# Mutating a helical minibinder against a DUF3168 protein

The starting design was a 72-residue minibinder that laid its second helix across a β-sheet and the neighbouring loops of its target, a DUF3168 domain-containing protein from Lachnospiraceae. All structures and outcomes here were predicted rather than measured, and real binding may differ.

Target sequence: MEPQQMLFTYLLTALRGKGYSVYDGALPLEDTPYPFIYLGDSQTVDENRKQVVQGMVYQTIHIWHNKESQRGTVSTIVLDVKMVCRELERQSGWIFSECSSQILPDNTTNKPLMHAVIEAGFKF

Starting binder sequence: MSREEREEFRRIMRDFIRELSEVYAEMEEVRARGRDGDEATDDKLQRLAIRLRLILDAYARRFRRFARAVAR

Folding the sequences together gives this model.
């Protein structure tokens, strides 16, 4: 199975197993619950130019919530995503080598939202 | 920048503009069908704005990675 598909499937299954609403593809226009997790863009990168033949796989993970006062709820979801990534490392032999996260208010919509972005990277 | 790199940049840009255009077209359709102050219409527009934000984040990442690859 391709690394992007393996990572995507693992994250989808594990995060839904924790009870989260997880989406990919076209976000439904009606009745999408808050908070929700969105599995965004993914990419496999070959690092041959560094004279080391290794593969990296990346998955962007978004979290949206409509309650600005619940930053703690968003932070808990971020920690759960990171924990899921660490568990994948233990199960797969992939190295969880890159993780960045940011939690910010988002004012690009007609109503204020909390938005978190996590870029999860793995060496395989 | 090589010919291959310019072609890849054009491909990324074309896909970006196409996806943006599709979201904006759907926003116009939702506004045309909706009523002023209708909560259901506002909710759909919010979800479309989130789709727009997701497109922007995805392509910002793709352009950043493209730029890093070119700089090497």
């Amino acid at each position: 199975m391709e690394p992007q598909q393996m990572l995507f499937t693992y994250l989808l299954t594990a995060l839904r197993g924790k009870g989260y609403s997880v989406y990919d593809g076209a976000l439904p226009l009606e009745d999408t619950p808050y908070p929700f997790i969105y599995l965004g863009d993914s990419q496999t990168v070959d690092e041959n130019r560094k004279q080391v033949v290794q593969g990296m796989v990346y998955q962007t993970i978004h979290i949206w919530h409509n309650k600005e006062s619940q930053r703690g709820t968003v932070s808990t979801i971020v920690l759960d995503v990171k924990m899921v990534c660490r568990e994948l490392e233990r199960q797969s032999g992939w190295i969880f080598s890159e993780c960045s996260s940011q939690i910010l208010p988002d004012n690009t919509t007609n109503k204020p939202l909390m938005h978190a972005v996590i870029e999860a990277g793995f060496k395989f | 920048m090589s010919r291959e790199e310019r072609e890849e940049f054009r491909r990324i840009m074309r896909d970006f503009i196409r996806e943006l255009s599709e979201v904006y077209a759907e926003m116009e359709e939702v506004r045309a069908r909706g009523r002023d102050g209708d909560e259901a219409t506002d909710d759909k527009l919010q979800r479309l704005a989130i789709r727009l934000r997701l497109i922007l984040d995805a392509y910002a990442r793709r352009f950043r990675r493209f730029a890093r690859a070119v700089a090497r």

Midway along that helix, binder I50 sat among target L27, Y34, F36, W64 and L113, with binder L54 against target Y38 and H62. Earlier in the helix, binder R47, L48 and R51 leaned on the target loop carrying L29. Salt bridges ringed this centre, pairing binder D43, K44, R53, R61 and R62 with target K111, E30, D106, E119 and D41, respectively.

Mutations always refer to the binder. Each variant was made from and compared with the running best, initially the starting design.

## 1. L48->F/R62->L/R72->E

L48->F/R62->L/R72->E ranked far lower than the start. Binder L48 had rested on target L29 and binder R62 had paired with target D41, while position 72 had no stable partner. The variant could not be placed reliably on the target. Losing the salt bridge or crowding the loop may have been responsible.

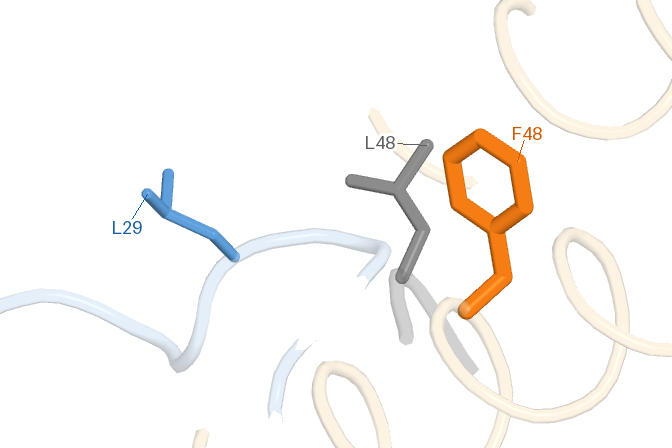
L48->F beside target L29, with the old side chain in gray, the new one in orange and the target residue in blue. These views use one predicted model apiece and draw its polar contacts as dashes; the description keeps to bonds found in a majority of the models.

## 2. R47->V/A58->R/R61->Y

R47->V/A58->R/R61->Y was predicted to be very harmful. Binder V47 lost the arginine's contact with target Y34 and its hydrogen bond to the target T32 backbone. Binder R58 reached target D41, and binder Y61 lay against target D41 and Q43 instead of pairing with E119. The new packing apparently failed to repay the lost polar interactions.

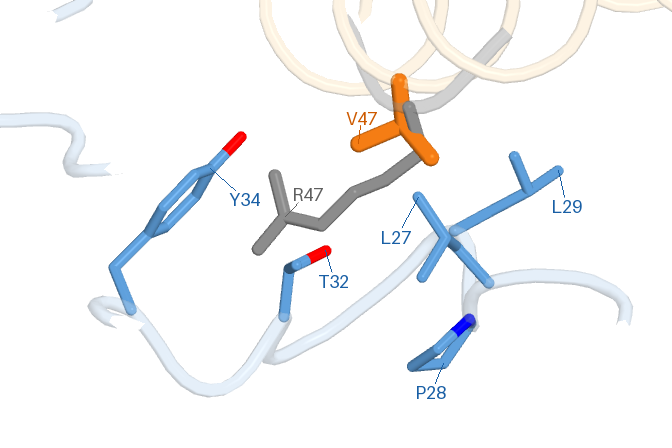
R47->V with target L27, P28, L29, T32 and Y34.

## 3. R53->H/L54->K

With R53->H/L54->K, the design was expected to be a much weaker binder. Binder R53 had lain on target W64 while pairing with D106, and binder L54 had covered target Y38 and H62. No dependable pose emerged. Histidine probably could not sustain the salt bridge, and lysine would have brought a charge onto a surface previously covered by a nonpolar side chain.

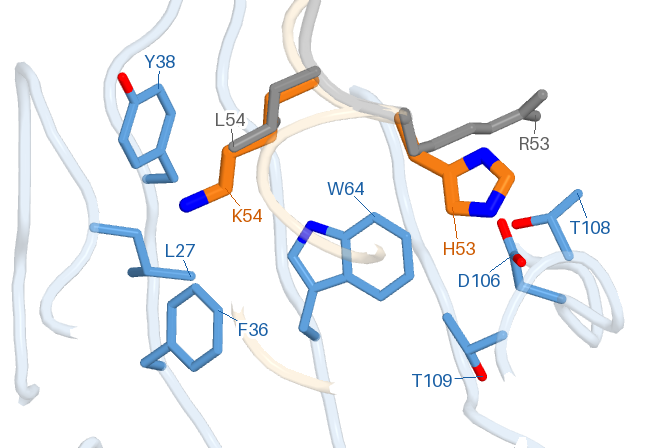
R53->H/L54->K laid onto the earlier pose, near target Y38, W64 and D106.

## 4. K44->R/R61->M/R62->Q

The predicted effect of K44->R/R61->M/R62->Q was strongly negative. Binder position 44, previously paired with target E30, stayed positive, but the partners of target E119 and D41 both became neutral. Removing neighbouring charges over this acidic part of the sheet was a plausible cause, although the variant's placement was too uncertain to tell.

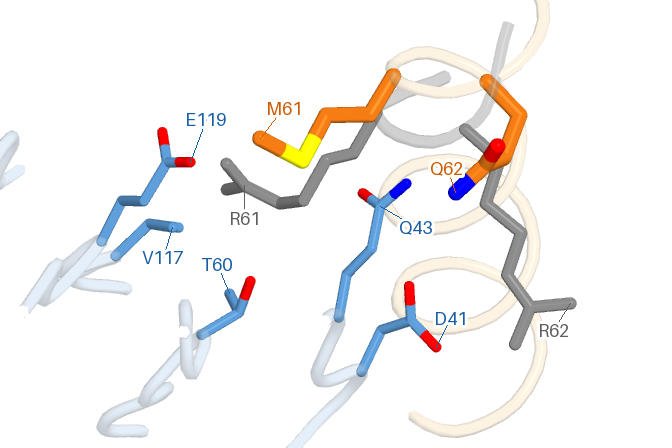
R61->M/R62->Q overlaid on the earlier pose, with target D41, Q43 and E119.

## 5. D43->G/D57->Y

D43->G/D57->Y ranked higher and became the running best. Binder D57 had touched only target H62, whereas tyrosine spread across target H62, H115 and V117. Binder G43 gave up the salt bridge to target K111, and binder R47 gained hydrogen bonds to the target backbone at P28 and L29. An aromatic ring likely covered the sheet better than a short acid, though the two mutations were not tested separately.

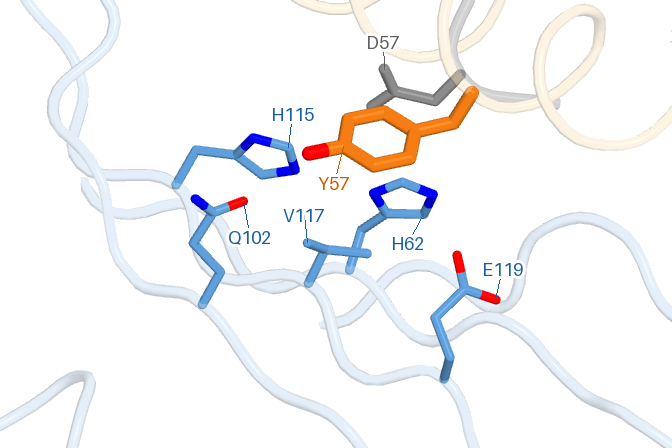
D57->Y with target H62, Q102, H115, V117 and E119.

## 6. D42->E/R61->F

D42->E/R61->F was expected to hurt and was not kept. Binder R61 had hydrogen-bonded to target Q43 and T60 and paired with E119; phenylalanine instead lay against target D41, S42 and Q43. Binder E42 only grazed target K111, where the aspartate had packed. In this pose the ring faced a polar patch, which may have been a poor exchange for arginine's bonds.

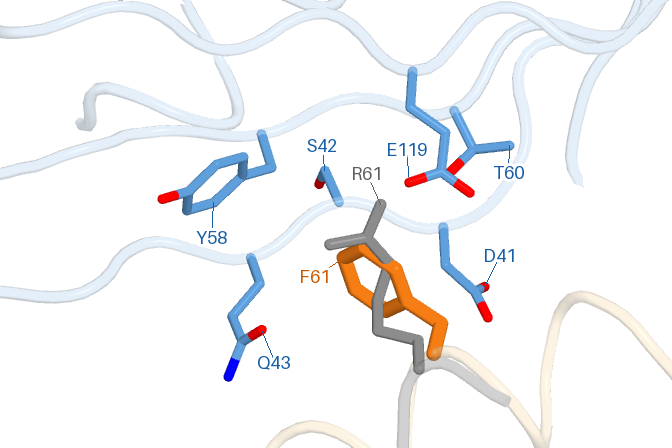
R61->F among target D41, S42, Q43, T60 and E119.

## 7. K44->R/I50->F/R61->F

K44->R/I50->F/R61->F was predicted to be helpful, and all three mutations joined the running best. Binder F50 kept the contacts with target L27, F36, W64 and L113 and added Y34, while binder R44 let go of target E30. The pose shifted, and binder R53 gained a hydrogen bond to target H115.

Binder F61 now lay on target T60, V117 and E119, a partly nonpolar surface that it had not found in variant 6. A fuller pocket at position 50 may have reseated the helix to suit F61, but no mutation could be credited alone.

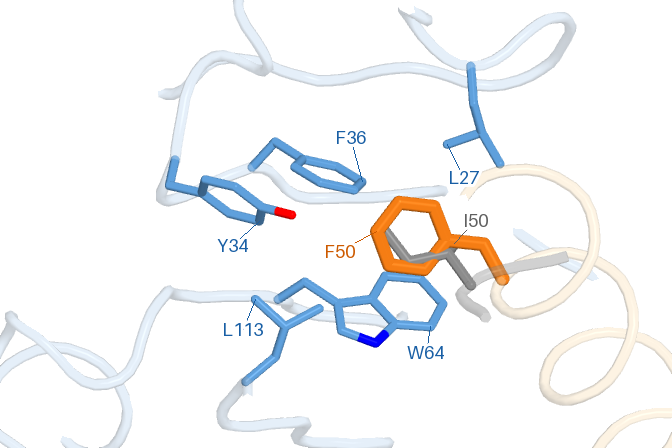
I50->F surrounded by target L27, Y34, F36, W64 and L113.

## 8. F16->Q/L56->E

F16->Q/L56->E ranked far below the running best. Neither position held a steady contact with the target before or after, so direct contacts did not explain the drop. The pose nevertheless moved, and binder R53 lost its hydrogen bond to target H115. Polar replacements may have disturbed the hydrophobic packing between the binder's own helices.

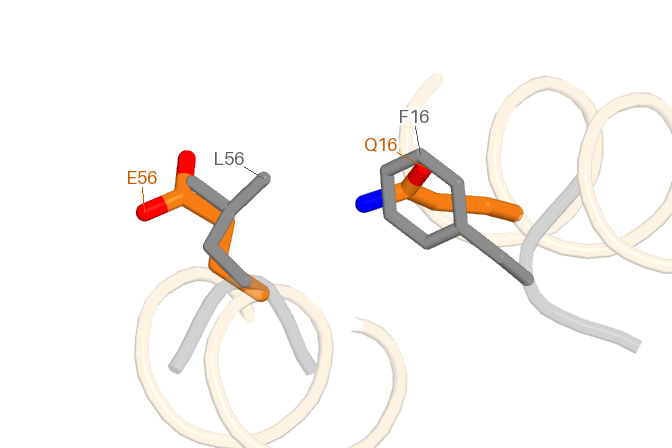
F16->Q/L56->E, with no target residue near enough to draw.

## 9. Q46->E/A58->T

A much weaker binder was expected from Q46->E/A58->T. Binder position 46 exchanged a hydrogen bond to target T109 for a salt bridge with K111, and binder T58 touched target D41 as alanine had. Elsewhere, binder F61 left target V117 and binder R62 lost its hydrogen bond to the target S42 backbone. The new charge pair may have come at the expense of fit farther along the helix.

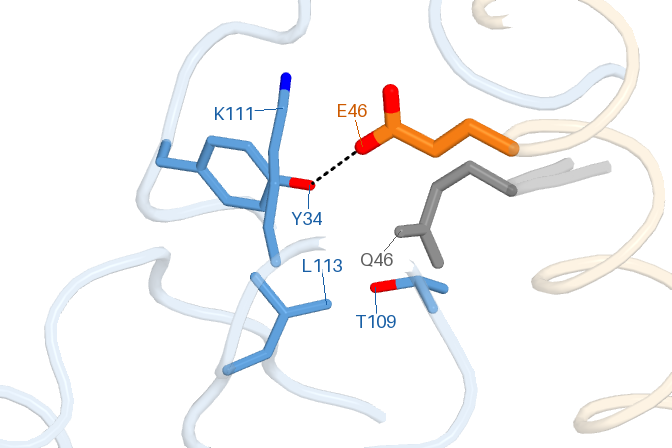
Q46->E near target Y34, T109, K111 and L113.

## 10. R53->S/A58->T/R72->Q

R53->S/A58->T/R72->Q was expected to hurt badly. Binder R53 had packed on target W64, paired with D106 and hydrogen-bonded to T108 and H115. By comparison, binder A58 had touched only target D41, and binder R72 had no regular partner. The variant had no trustworthy pose, but the likeliest cause was that serine could not span the arginine's network.

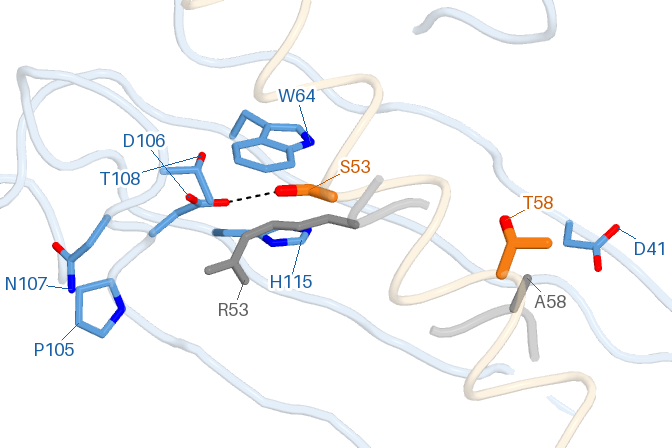
R53->S/A58->T with target D41, W64, D106, T108 and H115.

## 11. L54->I/Y57->D

For L54->I/Y57->D, the predicted effect was negative. Binder I54 retained leucine's partners and added target L27. Returning binder position 57 to aspartate removed the packing on target H115 and a hydrogen bond to Q102, and binder R53 lost its salt bridge to target D106. Together with variant 5, this suggested that tyrosine's size and reach mattered.

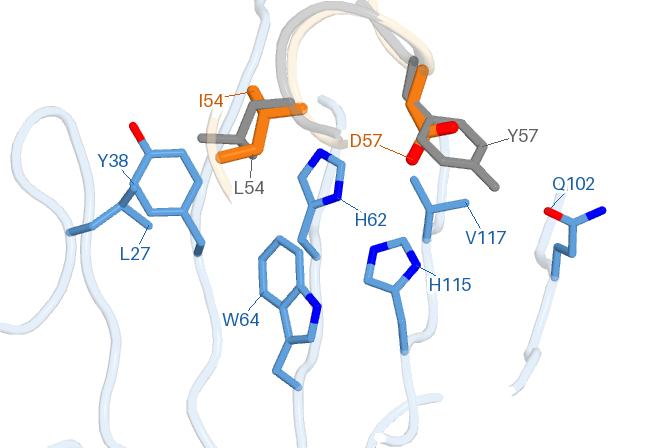
L54->I/Y57->D against target Y38, H62, W64, Q102, H115 and V117.

## 12. A58->T/A69->R

A58->T/A69->R was predicted to be harmless, ranking about level with the running best, which stayed unchanged. Binder T58 still met target D41. Binder R69 made a new contact with target V45 and binder R65 gained a salt bridge to target D41, without evident benefit. Unless R69 masked a cost, threonine was tolerated, pointing to the other mutations in variants 9 and 10.

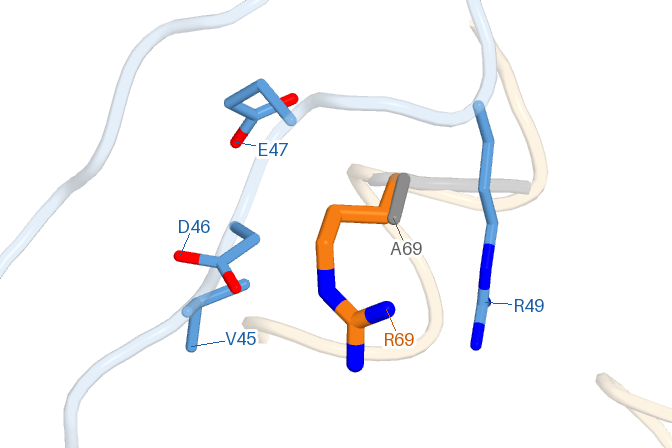
A69->R beside target V45, D46, E47 and R49.

## 13. L45->R/R47->V/R64->L

L45->R/R47->V/R64->L ranked lower. Binder position 45 only brushed the target in either form, and binder V47 kept target L29 while adding L27. Binder R64 had formed salt bridges with target E98 and E119, whereas leucine made no lasting contact. Losing those pairs probably contributed, although binder F50 also slipped away from target Y34.

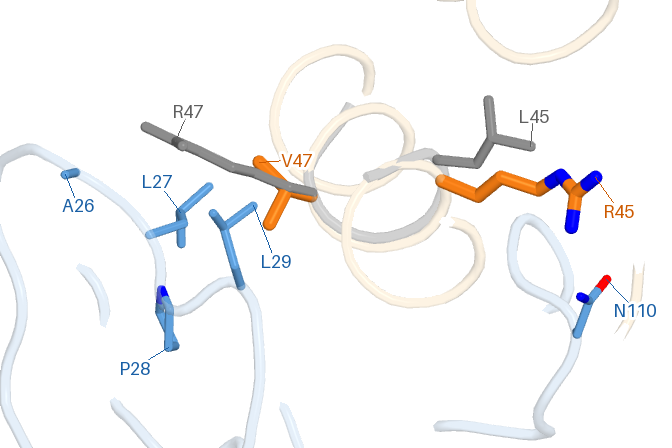
R47->V/L45->R near target L27, P28, L29 and N110.

## 14. R47->N/R65->I/R68->L

R47->N/R65->I/R68->L was predicted to be harmful. Binder N47 stayed on target L29 and added backbone hydrogen bonds to L27 and P28. Binder I65 traded arginine's contacts with target Q43 and Y58 for V45, and binder L68 lost the salt bridge to target E98. Binder F61 also moved off target T60 and V117. This end of the helix seemed to need its long, positive side chains to stay seated.

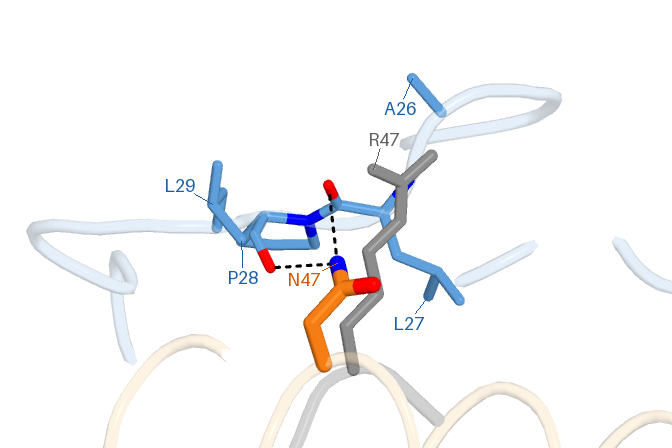
R47->N alongside target A26, L27, P28 and L29.

## 15. R47->V/Y57->F/F61->P

R47->V/Y57->F/F61->P had a large negative predicted effect. The binder's position on the target was left unresolved. Proline would remove the ring that had covered target T60, V117 and E119, and probably distort the helix because it lacks a backbone amide hydrogen. Binder F57 also lacked the hydroxyl for bonding to target Q102, and valine shortened the side chain that had met target L29.

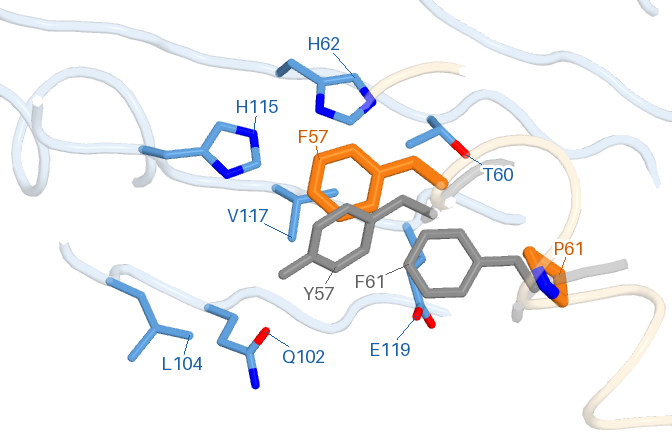
Y57->F/F61->P placed on the earlier pose, with target T60, H62, Q102, H115 and V117.

## 16. A58->P/R62->H

The A58->P/R62->H variant was expected to be a far weaker binder. Binder A58 had rested on target D41, and binder R62 had paired with that acid and hydrogen-bonded to the target S42 backbone. No reliable arrangement of the complex was found. A mid-helix proline and a shorter, mostly neutral histidine could each have undone this part of the interface.

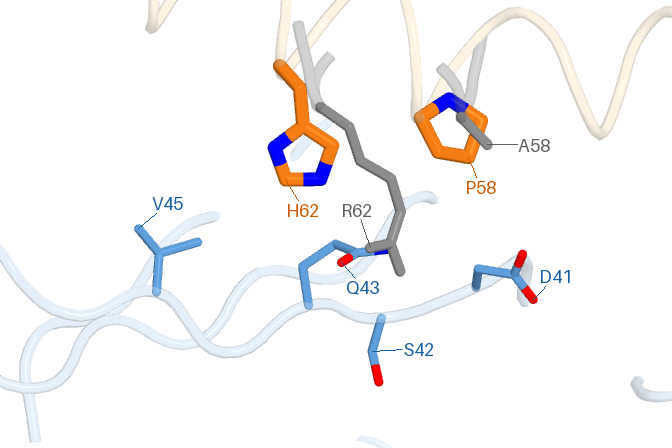
R62->H/A58->P with target D41, S42, Q43 and V45.

## 17. F50->A/R53->V/L54->I

F50->A/R53->V/L54->I ranked much lower. Binder A50 and V53 each retained only target W64, giving up the rest of the hydrophobic pocket and the polar network around target D106, respectively. Binder I54 exchanged target W64 for L27. The pose changed and binder F61 lost its contacts with target T60, V117 and E119, suggesting that the large central side chains had also positioned the rest of the helix.

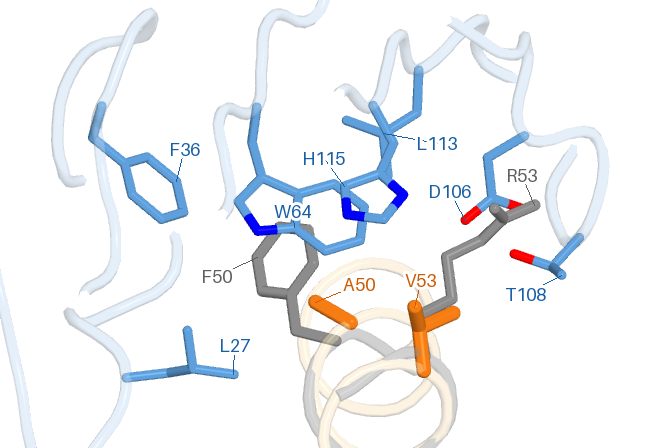
R53->V/F50->A among target L27, F36, W64, D106 and L113.

## 18. F50->Y/Y57->R/R65->Y

F50->Y/Y57->R/R65->Y was predicted to be severely harmful. With the pose uncertain, new contacts could not be assigned. Binder Y50 may have pushed a hydroxyl into the hydrophobic pocket, while binder R57 replaced the ring that had covered target H62, H115 and V117. The contacts of binder R65 with target Q43 and Y58 were also at risk.

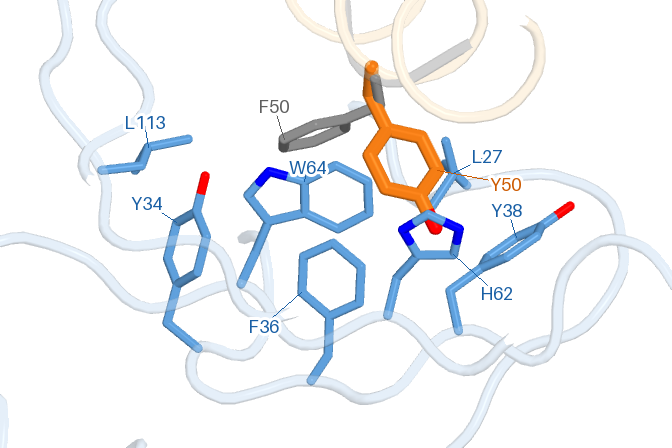
F50->Y superimposed on the earlier pose, with target L27, Y34, F36, W64 and L113.

## The final design and what the target favored

The best design overall was variant 7, carrying D43->G/K44->R/I50->F/D57->Y/R61->F. It ranked far higher than the start, and its interface was predicted with confidence.

Final binder sequence: MSREEREEFRRIMRDFIRELSEVYAEMEEVRARGRDGDEATDGRLQRLAFRLRLILYAYAFRFRRFARAVAR

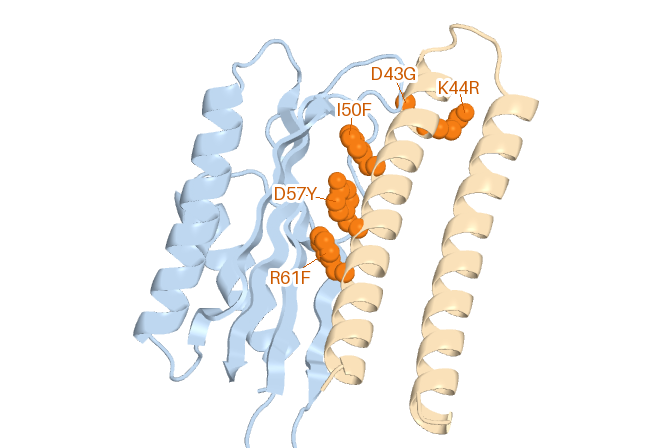
The whole final complex, with the target in pale blue, the binder in pale orange and the side chains that differ from the start as orange spheres.

The predictions favored an unbroken helix with a hydrophobic, aromatic centre, though every variant combined mutations and individual roles remained inferences. Binder position 50 suited phenylalanine in the pocket of target L27, Y34, F36, W64 and L113. Binder position 54 suited leucine over target Y38, H62 and W64, and position 57 a tyrosine covering target H62, H115 and V117 while bonding to Q102. Phenylalanine at binder position 61 accompanied a gain when it lay on target T60 and V117, and a loss when it faced target D41 and Q43.

Around that centre, the predictions favored arginines facing the target's acidic and polar groups: binder R53 at target D106, binder R62 at target D41, binder R64 at target E98 and E119, binder R65 at target Q43, and binder R68 at target E98. Neutral glutamine appeared preferable to glutamate at binder position 46, near target T109.

The changes to avoid, by these predictions, were prolines in the binding helix, small or charged replacements at binder positions 50, 54 and 57, removal of those arginines, and polar residues at likely core positions such as binder F16 and L56.